# Mutations in a minibinder against dTTP/UTP pyrophosphatase

The target is dTTP/UTP pyrophosphatase from Peptostreptococcus.

Target sequence: MRLILASNSPRRKDLMKQAGLDFSVKTSNINERLIEDKLLKNIYEKKPYEQAHDLTRKLSFEKANAALMEICCDNDLECENIVVIGSDTVVVCEEKILGKPLSRQDAYDTLVYLCGKKHRVYTSFCLLSKNKKRIVTSYTEVEFYKYDDKTKDIIKKYVESGAPLDKAGSYGIQDYGSLLVKEIKGDYYTVVGFPISSVYRELKSIDNSET

Starting binder sequence: QELTSEELFEAFKEIFREKMEALALANEEVEDGDDDGPLGKGVGVDYANFDFSEHFRQFREFKQRLKERDQ

A model of the two together, with the target as the first chain:
């Protein structure tokens, strides 16, 4: 079984390596905002948590499918025994779905908004081959420290570093953003954006069933 | 007037992508996740079985015909 990770995320690559998985990376340009906008119009009456569930599932599939199509449409031999792994993560606080920030100012405002609140991090992953699809969705509840002089200083330095810009909710739990986190309830790696234990178990399930 | 091979290829890629998504969705089954698991509430598993082999063969044949057109 050949594993293809449809992500350039350093965090997802590191977790795959730590799990001892042999893989290569293949991403394809998809218009994530267009896909997101179209889906949310169709499900606008759903609650934000249900929207996050549906959105992460859709985008994890689209990322995996785009990569699979490019690999398999170019070469018959490339199709043999491959599994493409797509993943997508969003943050939901109150009534807002929070994706990647649009700017440093947006990142700053988002982090201040999260202070003193509980939010959910939803991550879906998709395992896709020419014969099988499997999508798993999970969430973890995260609580930030309240906004005060300490958190203000942390947020300012964090945003200035640029690290928030490629992350849903404008933070990562594995970097300087960890200083904002008071508590989590659930899987830590769901917050990272790649629930590696679940990914590993699902990959082994597919492998044993002759994908 | 006449689409370039690149434009035709991109148009066919989109049609092909839609067919794959429709096939995967038509065969989809959903299982509820565990409420109290480490992955949290709302965990769900969707799965489907299908066969994209013929779709990939058709796409490769189309790409070959475009190469022949361009000589």
């Amino acid at each position: 079984m050949r594993l293809i990770l449809a992500s350039n995320s350093p965090r997802r690559k590191d977790l795959m390596k730590q799990a001892g998985l042999d893989f290569s990376v293949k991403t394809s340009n998809i218009n994530e905002r267009l896909i997101e906008d179209k889906l949310l119009k169709n499900i606008y009456e759903k609650k934000p948590y249900e929207q996050a569930h549906d959105l992460t599932r859709k985008l994890s599939f689209e990322k995996a499918n785009a990569a699979l199509m490019e690999i398999c449409c170019d070469n018959d031999l490339e199709c043999e025994n491959i599994v493409v792994i797509g993943s997508d993560t969003v943050v939901v606080c109150e009534e807002k779905i929070l994706g990647k920030p649009l700017s440093r100012q947006d990142a700053y405002d988002t982090l201040v908004y999260l202070c003193g609140k509980k939010h959910r991090v939803y991550t879906s992953f998709c395992l896709l081959s020419k014969n099988k699809k499997r999508i798993v969705t999970s969430y973890t509840e995260v609580e930030f420290y309240k906004y005060d002089d300490k958190t203000k200083d942390i947020i300012k330095k964090y945003v200035e570093s640029g690290a928030p810009l490629d992350k849903a909710g404008s933070y990562g739990i594995q970097d300087y953003g960890s200083l904002l986190v008071k508590e989590i309830k659930g899987d830590y790696y769901t917050v990272v954006g790649f629930p590696i234990s679940s990914v590993y178990r699902e990959l082994k399930s597919i492998d044993n069933s002759e994908t | 007037q006449e689409l370039t091979s690149e434009e035709l290829f991109e148009a066919f890629k989109e049609i092909f992508r839609e067919k794959m998504e429709a096939l995967a969705l038509a065969n989809e089954e959903v299982e509820d996740g565990d409420d109290d698991g480490p992955l949290g509430k709302g965990v769900g598993v969707d799965y489907a079985n299908f066969d994209f082999s013929e779709h990939f063969r058709q796409f490769r044949e189309f790409k070959q015909r475009l190469k022949e057109r361009d000589q």

All structures and binding outcomes described here are computed predictions, not experimental measurements.

## Candidate 1: F50Q

Binder F50 sits in a loop, lying against target residues K130 through K133 and hydrogen bonding to the N131 backbone. With glutamine here, predicted binding is far weaker, and the starting design remains the parent. The complex is too uncertain to inspect, but a flexible amide probably cannot replace the ring's broad packing surface.

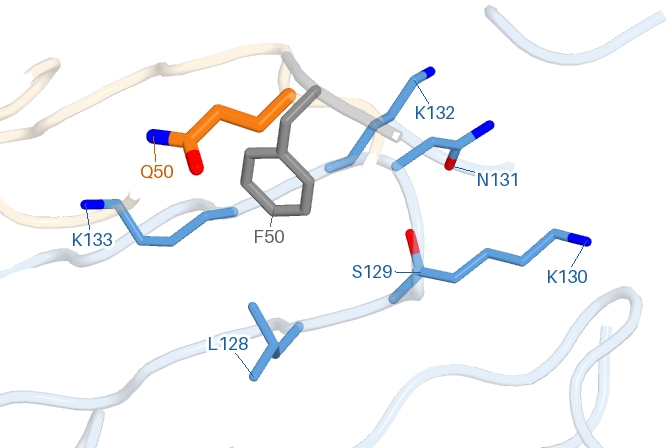
F50Q beside target residues L128 through K133, with the old side chain in gray, the new one in orange and the target's residues in blue. These views use one predicted model apiece and draw its polar contacts as dashes; the text counts only contacts that most of the models share.

## Candidate 2: E21D and K63N

In the binder's first helix, E21 forms a salt bridge with target K58 and rests on F61, near the like-charged E62. In its second helix, K63 pairs with target D74. The double mutation is strongly disfavored by the calculation and is dropped. No reliable binding geometry emerges. Shortening one side chain and neutralizing the other could break both salt bridges, though their effects cannot be separated.

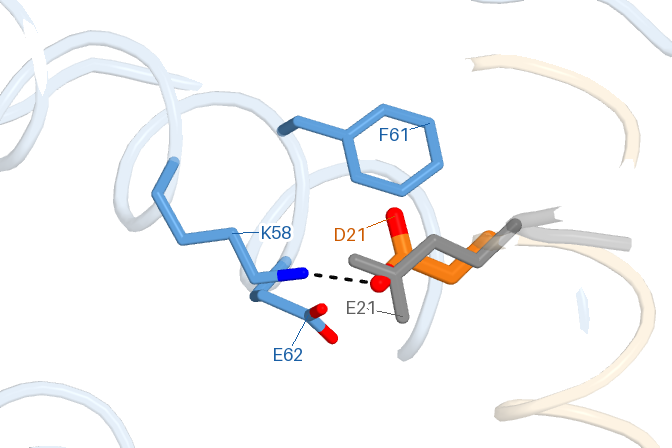
E21D with target K58, F61 and E62.

## Candidate 3: F52D

F52 begins the binder's second helix, contacting target L68 and K130 and sharing a backbone hydrogen bond with the latter. Aspartate underperforms badly in silico, so phenylalanine stays. The binder again cannot be placed with confidence. Pressing a small, charged group against a leucine would plausibly cost both hydration and packing.

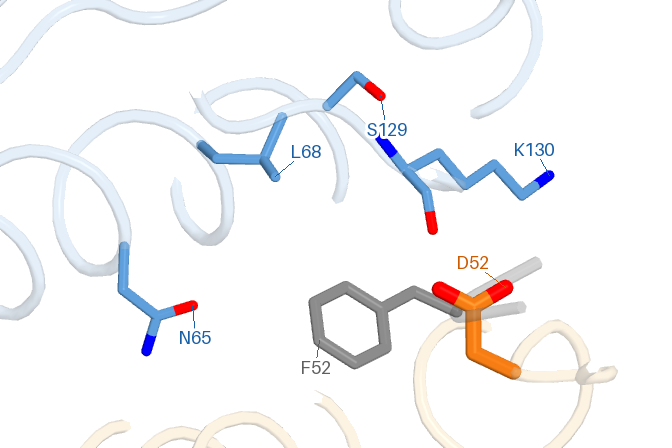
F52D with target N65, L68, S129 and K130.

## Candidate 4: D46S

D46 lies in the binder's second strand, which pairs with a target strand. Its backbone bonds to target I135, while its side chain leans on target R57 and forms a salt bridge with it. Predicted binding is stronger with serine, and this candidate becomes the parent.

Serine keeps the strand pairing and hydrogen bonds to R57. Elsewhere, binder K13 gains a salt bridge to target E70. A small neutral hydroxyl may satisfy the arginine while being cheaper to strip of water than a carboxylate.

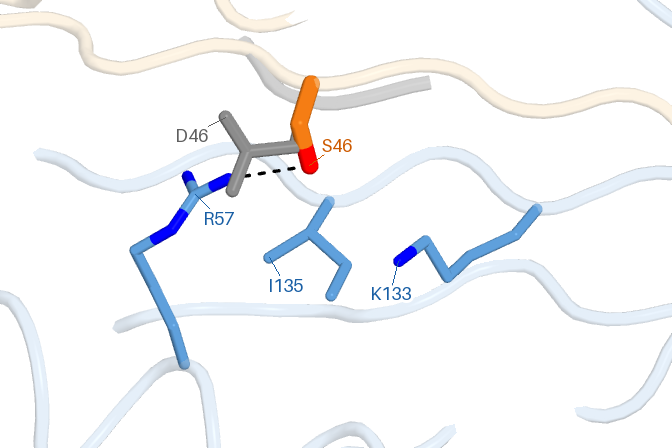
D46S with target R57, K133 and I135.

## Candidate 5: D36Y and F56Y

Binder D36 is a loop residue with no lasting target contact, whereas F56, in the second helix, nestles among target L68, M69, C72, C73 and K130. The pair is disfavored by the calculation, and neither mutation is kept.

Y36 still makes no persistent contact, and Y56 loses target K130. Among other shifts, binder K13 lets go of target M69 and E70. The added hydroxyl at 56 may suit its largely nonpolar surroundings poorly, but the loop mutation could also contribute.

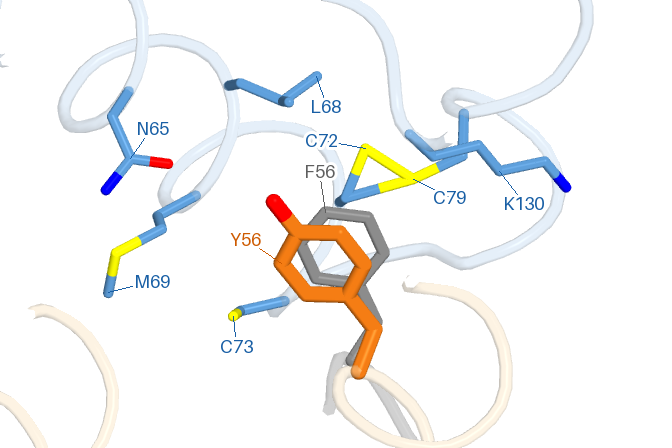
F56Y with target residues including L68, M69, C72, C73 and K130.

## Candidate 6: F59Y

One turn along the same binder helix, F59 touches target M69 and C73. Tyrosine leaves predicted binding essentially unchanged, and the parent stands. The new ring meets the same residues, suggesting that the hydroxyl is accommodated without adding anything useful.

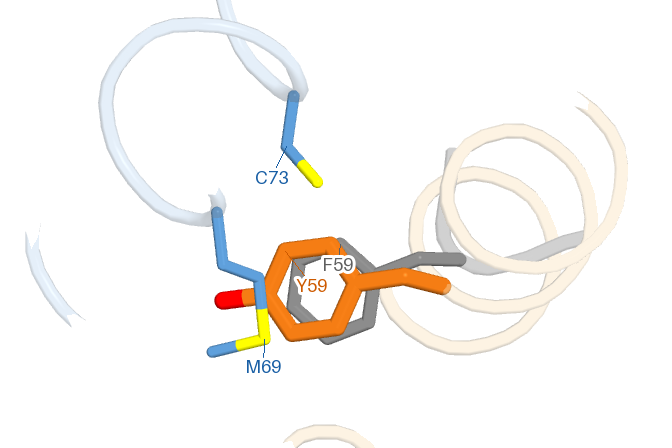
F59Y with target M69 and C73.

## Candidate 7: L25F and G44T

Binder L25, in the first helix, only grazes target K133. Binder G44, in the second strand, makes backbone hydrogen bonds to target R57 and T137. This candidate outperforms the parent in silico, and both mutations are carried forward.

F25 now lies against target F61, K133 and I135. T44 keeps the bond to T137 and adds packing and a hydrogen bond with target H53. Binder E28 gains a salt bridge to target R57, although some contacts elsewhere are lost. The ring probably fills unused space, and threonine generally suits a strand better than glycine, but either or both could account for the gain.

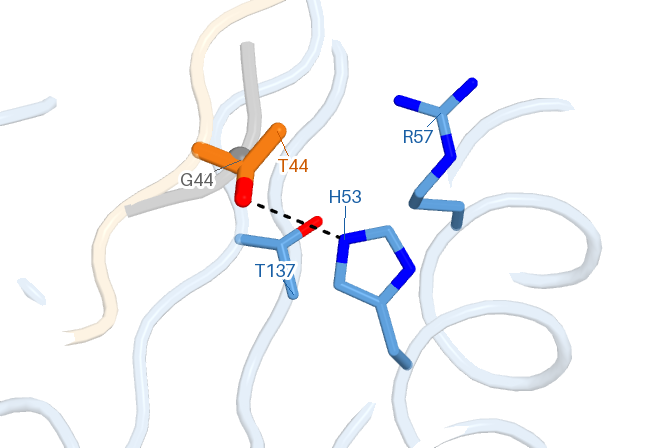
G44T with target H53, R57 and T137.

## Candidate 8: F25Y and D51T

These mutations alter the binder's new F25, seated on target F61, K133 and I135, and its loop residue D51, which brushes target K130 and N131. Predicted binding is much weaker, so the parent is retained.

Y25 holds on to F61 alone, and T51 remains peripheral. Binder F50 and F52 also lose target L128 and L68, respectively. A hydroxyl that unseats the ring at 25 is a reasonable explanation, with D51T as a possible contributor.

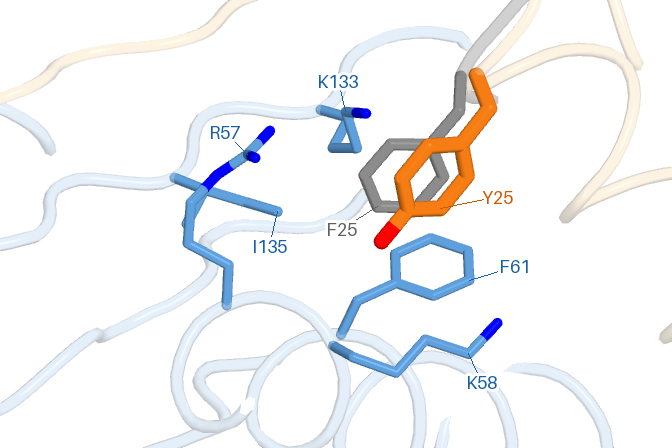
F25Y with target residues including F61, K133 and I135.

## Candidate 9: T44H

Binder T44 engages target H53 while pairing its backbone with target T137. Histidine performs about equally in silico, and threonine stays. H44 preserves those interactions and also lies against target R57. The position seems to accept either polar side chain, with no evident benefit from the extra contact.

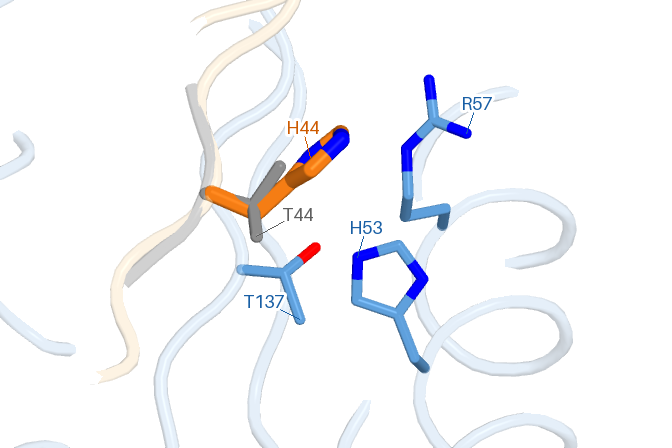
T44H with target H53, R57 and T137.

## Candidate 10: Y47R

On the same binder strand, Y47 rests against target R134. The calculation shows no real preference for arginine, which is not adopted. R47 still packs against R134 despite bringing two positive charges together. Arginines can stack, and solvent may screen the repulsion.

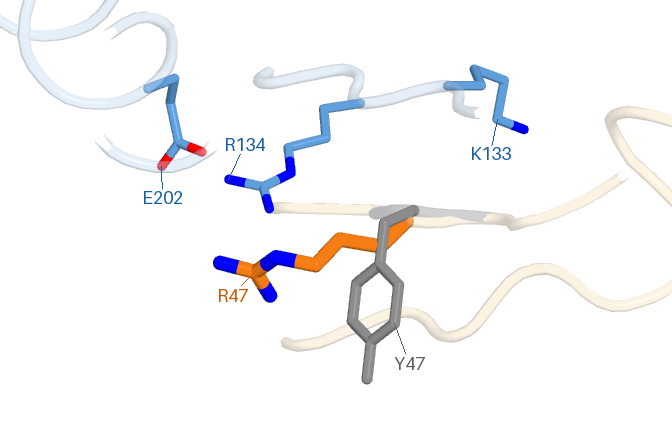
Y47R with target K133, R134 and E202.

## Candidate 11: K63R

K63, in the binder's second helix, forms a salt bridge with target D74. Predicted binding is about the same with arginine, so the parent keeps lysine. The salt bridge survives, suggesting that either positive group serves.

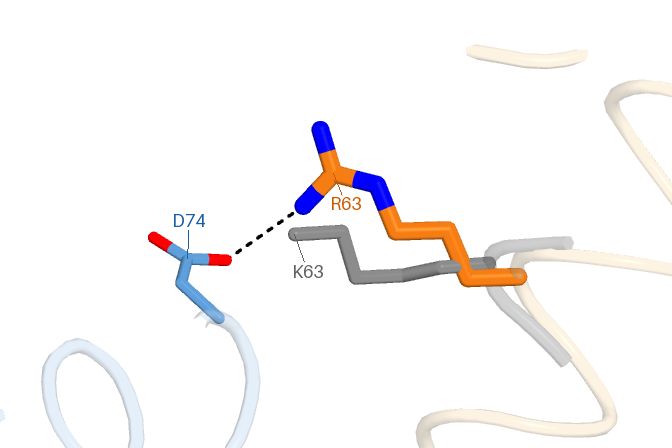
K63R with target D74.

## Candidate 12: F50Q

This mutation now falls on a parent carrying L25F, G44T and D46S, in which binder F50 covers target L128 as well as K130 through K133. Glutamine underperforms in silico and is discarded.

This time the modelled complex can be read. Q50 retains the backbone bond to target N131 but none of the ring's packing, and binder F52 slips off target L68. Taken with candidate 1, this suggests that the backbone bond needs a bulky nonpolar side chain alongside it.

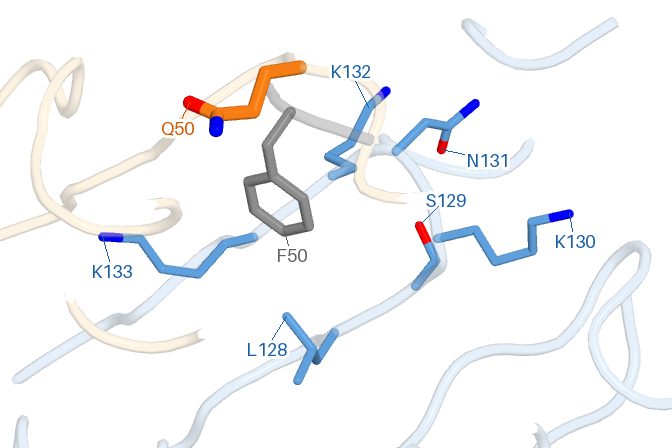
F50Q with target residues L128 through K133.

## Candidate 13: M20W and S53D

M20, in the binder's first helix, contacts target N65 and M69, while S53, in its second, lightly touches target K130. The calculation strongly disfavors the combination, and the parent is unchanged.

W20 hydrogen bonds to target N65 and spreads over L68, M69, L128 and K130. Binder D53 forms a salt bridge with target K130 but approaches the target's acidic E80. Meanwhile, binder K13, A24 and F50 lose their respective contacts with target M69, F61 and L128. Crowding by the indole or charge repulsion could be responsible.

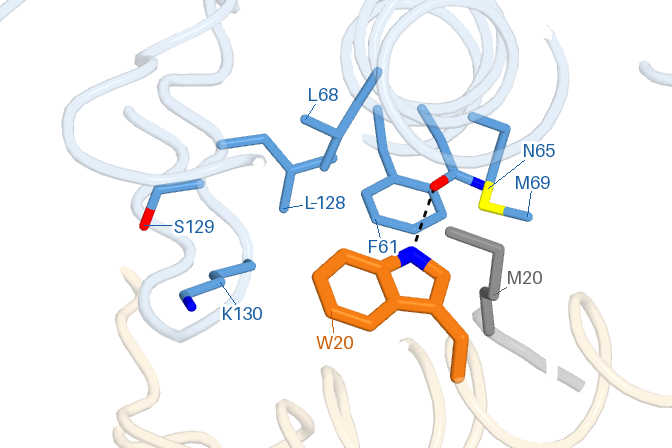
M20W with target residues including N65, L68, M69, L128 and K130.

## Candidate 14: M20W

Here binder M20, against target N65 and M69, is replaced on its own. Predicted binding is far weaker, and methionine stays.

Tryptophan is therefore sufficient for a large predicted loss, while the effect of S53D remains unknown. It hydrogen bonds to target N65 and contacts L68, M69 and K130, but binder K13, F50 and F52 lose target M69, L128 and L68, respectively. The indole appears to gain its contacts at its neighbors' expense.

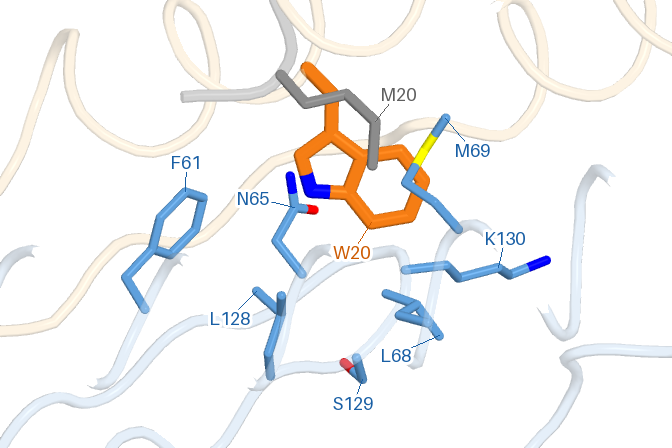
M20W with target residues including F61, N65, L68, M69 and K130.

## Candidate 15: F59L

In the current parent, F59 of the second helix rests on target C73. Leucine is favored by the calculation and is kept.

L59 only skims target M69 and C73. Binder F56 picks up target K130, while binder M20 and F25 lose target N65 and K133, respectively. The contacts do not clearly explain the gain, although a side chain smaller than phenylalanine or tyrosine may let the helix settle more comfortably.

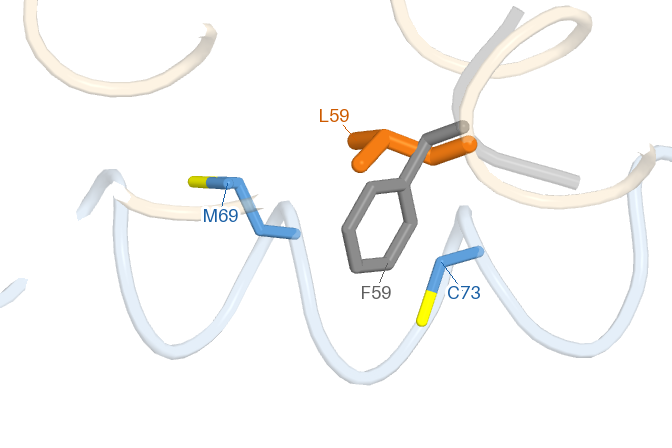
F59L with target M69 and C73.

## L25F, G44T, D46S and F59L together

Candidate 15 is the best design of the series. Its interface is modelled with confidence, and its predicted binding is far stronger than that of the starting design.

Final binder sequence: QELTSEELFEAFKEIFREKMEALAFANEEVEDGDDDGPLGKGVTVSYANFDFSEHFRQLREFKQRLKERDQ

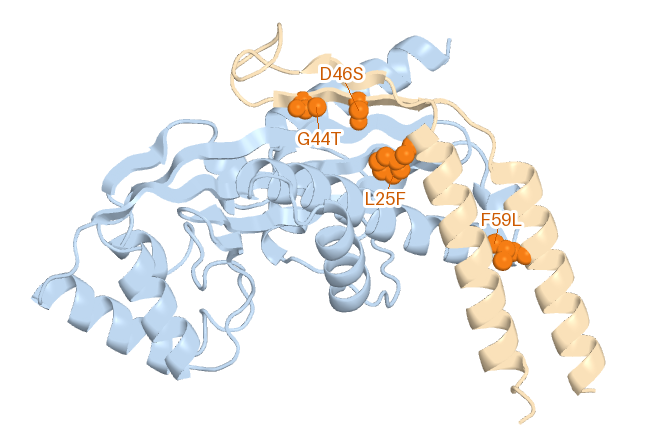
The whole final complex, with the target in pale blue, the binder in pale orange and side chains that differ from the start as orange spheres.

## What this target wants from a binder

The predictions favor a binder that pairs its backbone with target K130, N131, K133, I135 and T137 and supports that pairing with nonpolar packing. Binder F50 covers the target's L128 to K133 turn, F52 and F56 meet target L68, and F25 lies on target F61 and I135. Replacing the ring with a polar group is disfavored at 50 and 52. Tyrosine at 25 or 56 also looks risky, though each appears only in a double mutation.

Along the binder strand, the calculation favors a small neutral hydrogen bonding residue at 46, facing target R57, and accepts threonine or histidine at 44, facing target H53. Position 47 tolerates tyrosine or arginine. The favored designs also keep glutamate at 21 for target K58 and a positive residue at 63 for target D74.

Near target M69 and C73, the predictions favor moderate bulk: methionine over tryptophan at binder position 20, and leucine over an aromatic ring at 59. They count against a larger side chain whose new contacts come at the cost of the surrounding packing.